We start with an 88-residue minibinder and its target, a DUF1289 domain-containing protein from Roseateles.

Here is the target: MTSPLASAATSTAPPPVAGDVRRTPEGRVASPCINICKMHEPTALCRGCARTIPEIASWSKADDAERIRILALLPERRALLRAHGALETEPRP

And here is the starting design: SPPFMQSSPEMRRIHRILMAKAKKFGLPEAVEALEIAKDEPPEDPADKRRFFTIAFEMLLKRMRRSGKASEKEIELIKEAERKVMARL

Structure prediction before any mutation:
């Protein structure tokens, strides 16, 4: 049993740190694109990369902090897509 | 140089058409994305192509599913897609 002063709410998993992400040769946080260009309409998420259309549209303008924030959301979104049978994990030729 | 969707009268017209149809057929995420892309679409060529591929697929699918889009409206959007993809 945790003490009231050390509540478990403060031990939630942290977001990904900048050093753990894939980067382009230019040093920018890399796009999570896997060349799957289909949206899952009920969730409004890309079936490949799990970003929304506005996030895809804004990616080049987003700084690395914003890119990392978006990447931190993707595992949960992929789980949601998988639960709908909508997650695609292989690029199209 | 001007932003891609503002780069010619043809691209400006296409952007206006896409925005009008996204609003007409109830695609608020597409409206937001088209507004973002109006001035500065994705710089990465692969992300730019992906953005437009997704936008056209979503719009055409919604238009067909609605039962309210005429054959002429659908052809208008397909022609716009060909022109955009040719300039990427």
């Amino acid at each position: 049993m945790t003490s009231p002063l050390a509540s478990a709410a403060t031990s939630t998993a942290p977001p990904p740190v900048a050093g753990d992400v894939r980067r382009t040769p230019e040093g920018r946080v890399a796009s999570p694109c896997i060349n799957i260009c289909k949206m899952h309409e009920p969730t409004a998420l890309c079936r490949g990369c799990a970003r929304t259309i506005p996030e895809i549209a804004s990616w080049s303008k987003a700084d690395d902090a914003e890119r990392i924030r978006i990447l931190a959301l993707l595992p949960e979104r992929r789980a949601l897509l998988r639960a709908h049978g909508a997650l695609e994990t292989e690029p199209r030729p | 140089s001007p932003p891609f969707m503002q780069s010619s009268p043809e691209m400006r017209r296409i952007h206006r058409i896409l925005m009008a149809k996204a609003k007409k057929f109830g695609l608020p995420e597409a409206v937001e994305a088209l507004e973002i892309a109006k001035d500065e679409p994705p710089e990465d060529p692969a992300d730019k192509r992906r953005f437009f591929t997704i936008a056209f697929e979503m719009l055409l699918k919604r238009m067909r599913r609605s039962g309210k889009a005429s054959e002429k409206e659908i052809e208008l959007i397909k022609e716009a897609e060909r022109k955009v993809m040719a300039r990427l």

Everything we say about structure and binding comes from computer prediction, and none of it is measured.

The binder meets the target with its second and third helices and the loop between them. On helix 2, E29, E32, A33 and I36 gather around target P54. The loop runs past target A57, S60 and K61. Helix 3 lays F51, I54 and M58 across a largely nonpolar patch formed by target C37, M39, I53 and A57, with polar contacts at either end. Each step makes one substitution in the best design so far, which we call the baseline.

## Step 1: R50A

With R50A, predicted affinity goes up. The arginine, on helix 3, lies against target C33 and C37 and hydrogen-bonds to N35, but it also brings its positive charge close to target R51. Alanine only grazes the two cysteines, so relief from repulsion or crowding probably outweighs the lost contacts. We carry R50A forward.

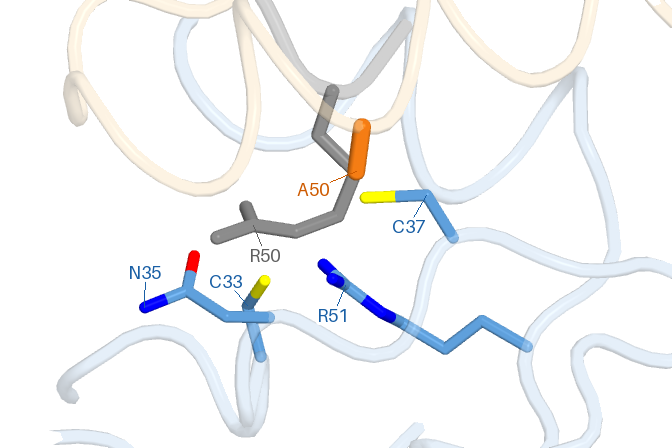
R50A, with the old side chain in gray, the new one in orange, and target C33, N35, C37 and R51 in blue. These views use one predicted model apiece and draw its polar contacts as dashes; some don't hold up in repeat predictions, and the text doesn't count them.

## Step 2: R49T

The R49T variant seems to have about the same predicted affinity as the baseline. We have moved just one residue along helix 3, yet neither arginine nor threonine makes a lasting contact with the target here. We keep R49.

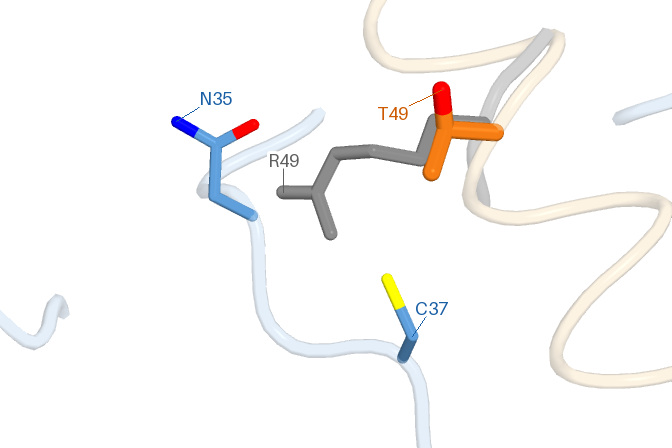
R49T, shown with target N35 and C37.

## Step 3: P42W

After P42W, modelled affinity improves. Proline in the binder's loop rests on target A57, while the broad tryptophan ring reaches I56 as well. Its neighbors gain too: binder E40 hydrogen-bonds to target S60, and binder E43 forms salt bridges with target R28 and R67. The benefit may come from both extra nonpolar contact and a better seated loop. P42W joins the baseline.

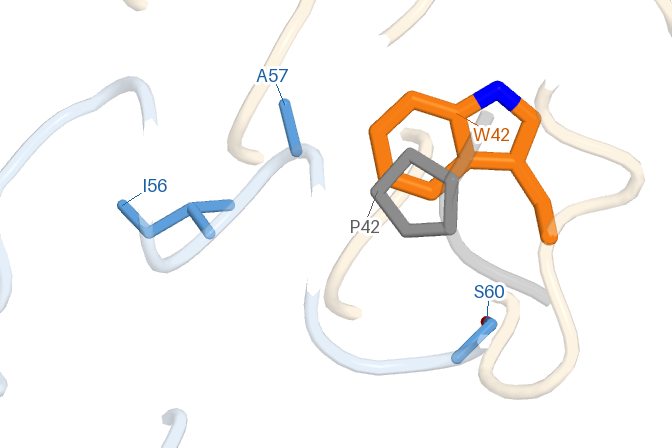
P42W beside target I56, A57 and S60.

## Step 4: M58W

Set against the baseline, M58W comes out about even in computed affinity. On helix 3, tryptophan keeps methionine's contacts with target M39 and I53 and adds target E41 and A44. Elsewhere, binder E29 and I54 gain packing, while binder E43 loses its bridge to target R28. More contact brings no clear advantage, and M58 stays.

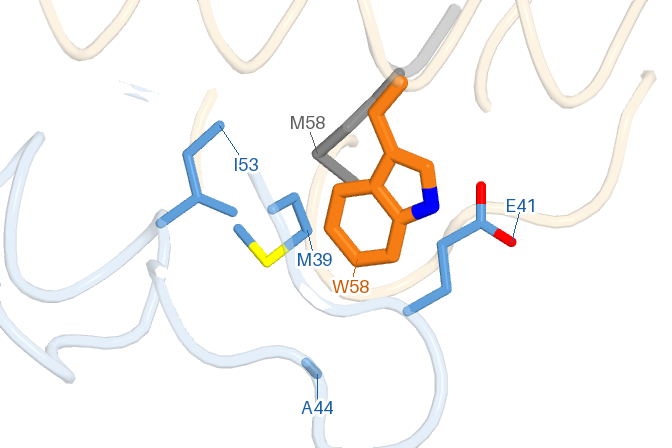
M58W with target M39, E41, A44 and I53.

## Step 5: D47H

With D47H, predicted affinity goes sharply down. Aspartate, early in helix 3, hydrogen-bonds to target S31 and pairs with the positive charge of target R51. Histidine instead lies against target I56 and W59, bonding to the I56 backbone, and binder E43 loses hold of target R28 and S60. A larger, mostly neutral ring apparently cannot replace the carboxylate. We keep D47.

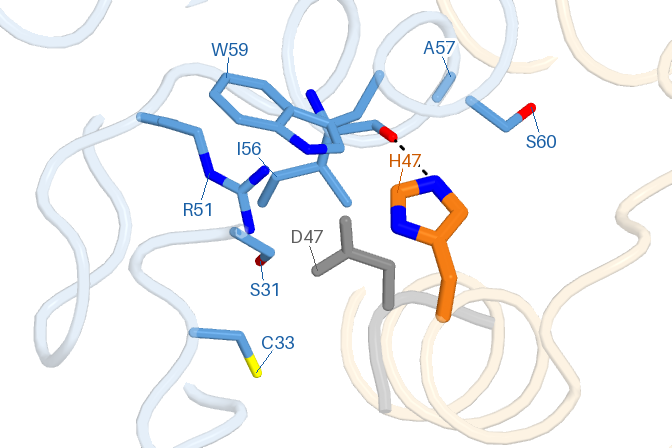
D47H among target S31, R51, I56, W59 and S60.

## Step 6: E57N

The E57N variant appears lower in modelled affinity than the baseline. This helix 3 glutamate only brushes target C37, K38 and M39, and asparagine brushes C37 alone. Such faint contacts explain little, though losing a negative charge near target K38 could matter. E57 stays.

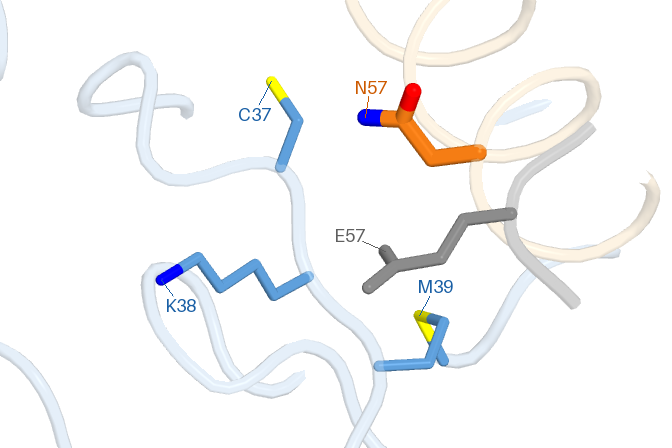
E57N near target C37, K38 and M39.

## Step 7: K61R

After K61R on the binder's helix 3, expected affinity is essentially unchanged. Lysine and arginine both lean on target E41 and form a salt bridge with it, so either positive side chain seems to serve. The baseline keeps its lysine.

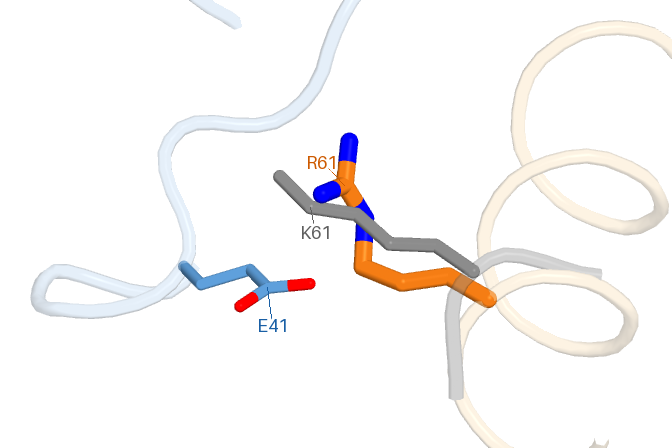
Binder K61R alongside target E41.

## Step 8: E32R

In predicted affinity, E32R finishes roughly level with the baseline. Both side chains rest on target P54 from helix 2. Since reversing the charge makes little difference, the contact probably relies on the carbon stem that both residues have. We stay with E32.

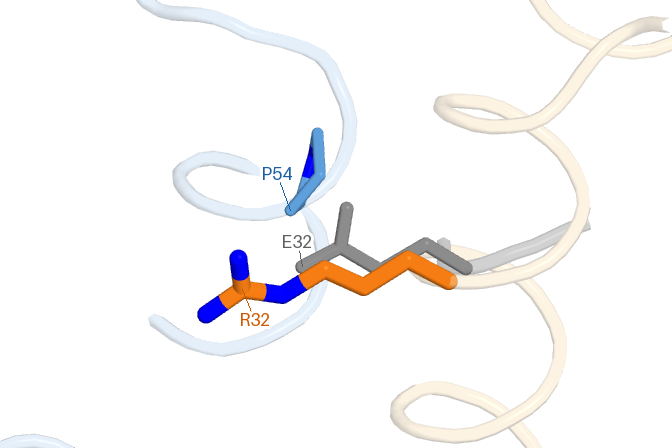
E32R next to target P54.

## Step 9: W42L

With W42L, computed affinity goes down. Leucine holds on to target A57 but no longer reaches I56, which binder D47 now touches, and the bridge from binder E43 to target R28 is lost. Being nonpolar seems insufficient at this loop position without the reach of the large ring. We keep W42.

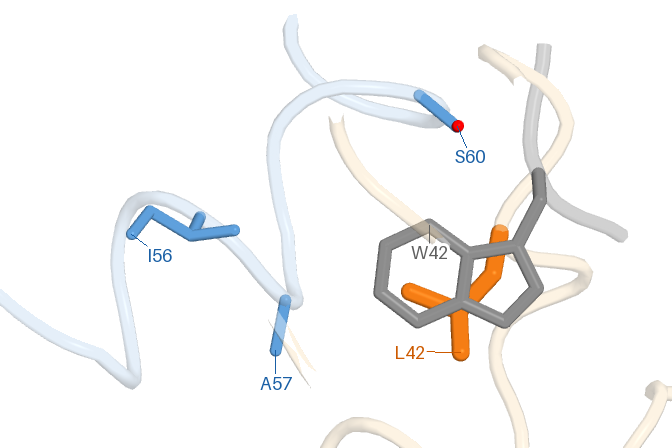
W42L with target I56, A57 and S60.

## Step 10: D47V

The D47V variant looks far weaker than the baseline in predicted binding. Valine can make neither the hydrogen bond to target S31 nor the salt bridge to R51, and it merely skims target I56. Binder E43 again lets go of target R28 and S60, although binder W42 gains a bond to the target's A57 backbone. Two quite different replacements now point to aspartate's polar pairing as the likely requirement, and D47 stays.

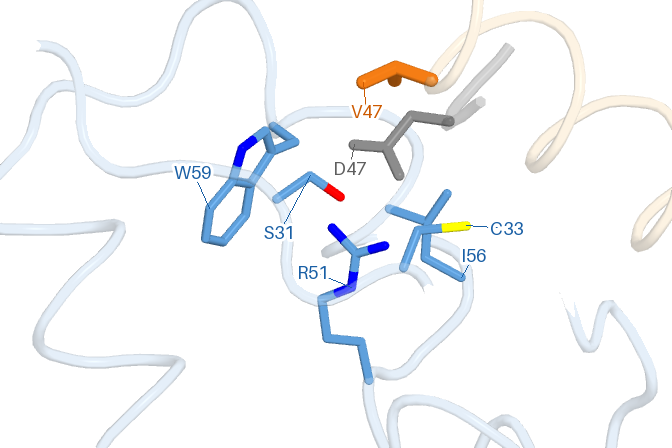
D47V among target S31, C33, R51, I56 and W59.

## Step 11: F51L

After F51L, modelled affinity is greatly reduced. Phenylalanine on helix 3 spans target I53 and A57, whereas leucine sits on I56 and A57. Over on helix 2, binder A33 and I36 lose target P54, and I36 also loses target S58. The ring may therefore help seat both helices, and we retain it.

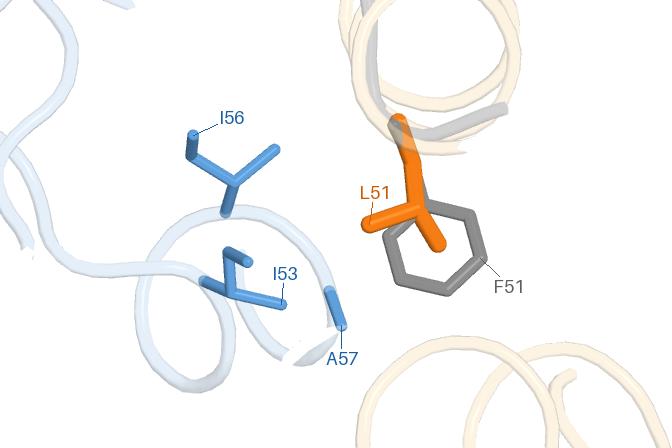
F51L beside target I53, I56 and A57.

## Step 12: M58L

Against the baseline, M58L comes out about even in expected affinity. Leucine gives up target M39 and I53 and touches E41 instead. With methionine, tryptophan and leucine faring alike, this position appears tolerant of different nonpolar shapes. We leave M58 in place.

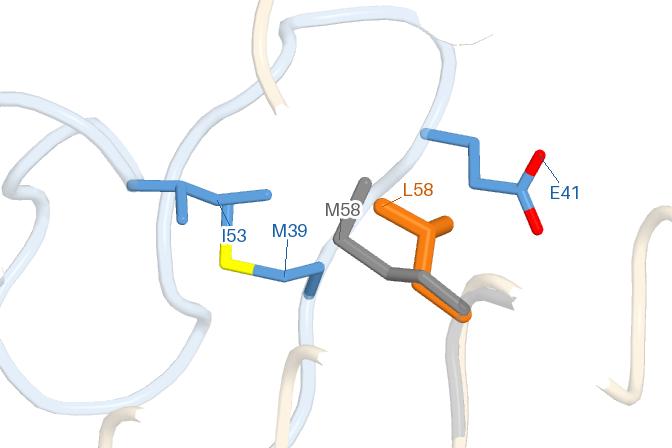
M58L with target M39, E41 and I53.

## Step 13: W42E

With W42E, predicted affinity falls steeply. Glutamate abandons target I56 and A57 and hardly reaches S60, while binder E43 loses its backbone hydrogen bond to that serine. Leucine at least covers target A57, and a charged group is presumably a much poorer match for this nonpolar surface. W42 remains.

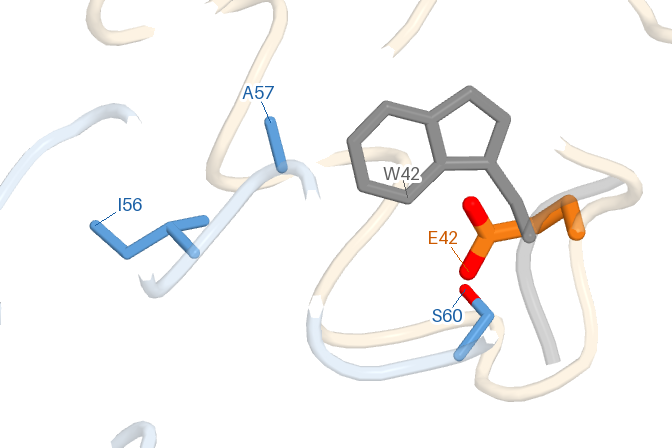
W42E near target I56, A57 and S60.

## Step 14: I54V

The I54V variant's computed affinity appears lower than the baseline's. Both residues contact target C37, M39 and I53 from helix 3, and binder D47 even gains a contact with target W59. The contacts alone do not explain the drop, but valine, one carbon smaller, may fill the space less snugly. We keep I54.

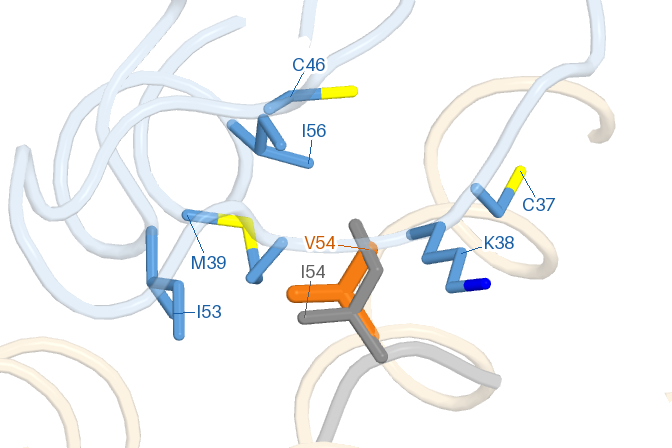
I54V among target C37, K38, M39 and I53.

## Step 15: A55R

After A55R, expected affinity is much reduced. Alanine on helix 3 scarcely meets target I53. Arginine makes fuller contact there, but binder E32, A33 and I36 all come away from target P54. The likely reading is that a long, charged side chain displaces helix 2. A55 stays.

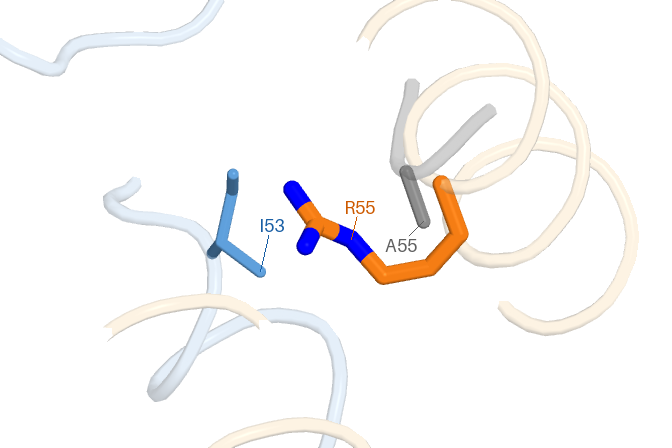
A55R next to target I53.

## Step 16: D44L

Set against the baseline, D44L comes out behind in modelled affinity. The loop aspartate lightly touches target S31 and S60, while leucine settles on target W59, as does binder D47. Meanwhile, binder E40 loses its bond to target S60, and binder E43 loses its packing there and its bridge to target R67. The new nonpolar contact seems to cost the loop its polar ones, so we keep D44.

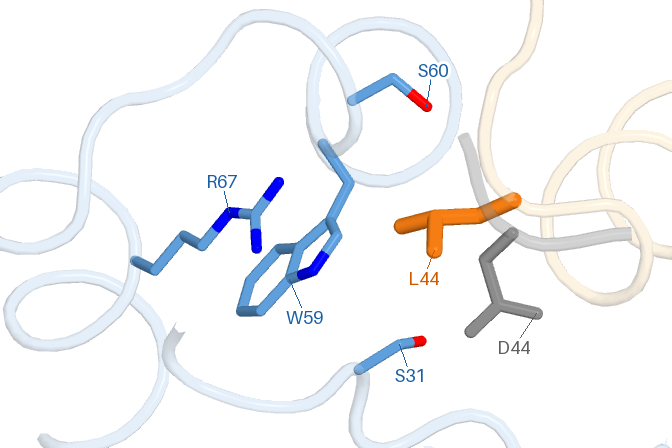
D44L with target S31, W59, S60 and R67.

## Step 17: A50Y

With A50Y, predicted affinity drops a long way. Where alanine only grazes the surface, tyrosine presses against target C33, N35, C37, C49 and I56 and hydrogen-bonds to the backbone of the target's I36. Binder F51 picks up target I56, and binder K61 ends up near the similarly charged target R47. The added packing does not explain the loss, but alanine outranks both arginine and tyrosine, which suggests that bulk is unwelcome beside these cysteines. A50 stays.

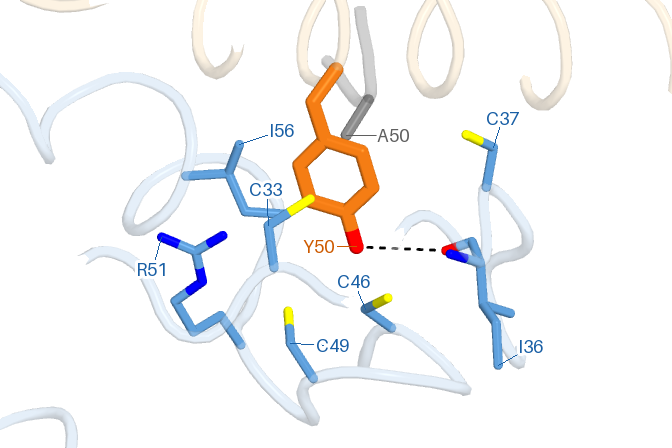
A50Y among target C33, I36, C37, C49 and I56.

## Step 18: E40T

The E40T variant looks far higher in predicted affinity than the baseline. The loop glutamate hydrogen-bonds to target S60 and lies against target K61. The shorter threonine bonds to the backbone of target A57 instead. Binder D39 now forms a salt bridge with target K61, and binder P41 settles onto target S60 and K61. A short polar side chain plausibly lets this whole stretch sit closer. We carry E40T forward.

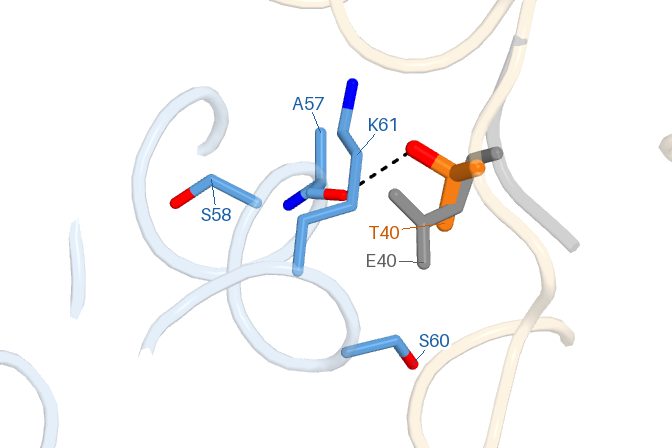
E40T beside target A57, S58, S60 and K61.

## What this target wants

The best design in the series is R50A/P42W/E40T. Its predicted binding is far better than that of the starting design, and its interface is modelled with confidence.

Here is its sequence: SPPFMQSSPEMRRIHRILMAKAKKFGLPEAVEALEIAKDTPWEDPADKRAFFTIAFEMLLKRMRRSGKASEKEIELIKEAERKVMARL

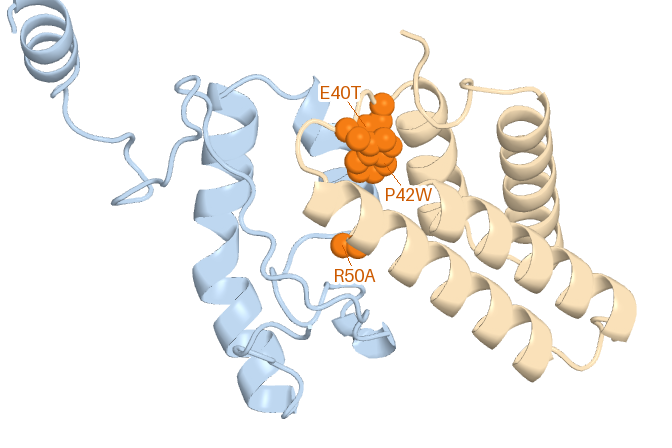
The whole final complex, with the target in pale blue, the binder in pale orange, and the side chains changed by R50A/P42W/E40T as orange spheres.

The predictions favor a binder that covers the nonpolar surface around target I53, P54 and A57 and secures the edges with polar pairs. On the binder's helix 3, that means aspartate at 47 for target S31 and R51, phenylalanine at 51, isoleucine at 54, and small residues at 50 and 55. In the binder's loop, they favor threonine at 40 to meet the target backbone and a large aromatic ring at 42, with E43 placed to reach target S60 and R67. They also prefer binder D44 and E57 to the replacements tried, while binder positions 32, 49, 58 and 61 tolerate the substitutions we have seen.

The predictions argue against bulk at binder positions 50 and 55, losing the carboxylate at 47, trimming 42, 51 or 54, and putting a negative charge at 42. Across these steps, a side chain's own contacts are only part of the story, and the favored designs also keep helix 2 resting on target P54 and the loop seated along target S60.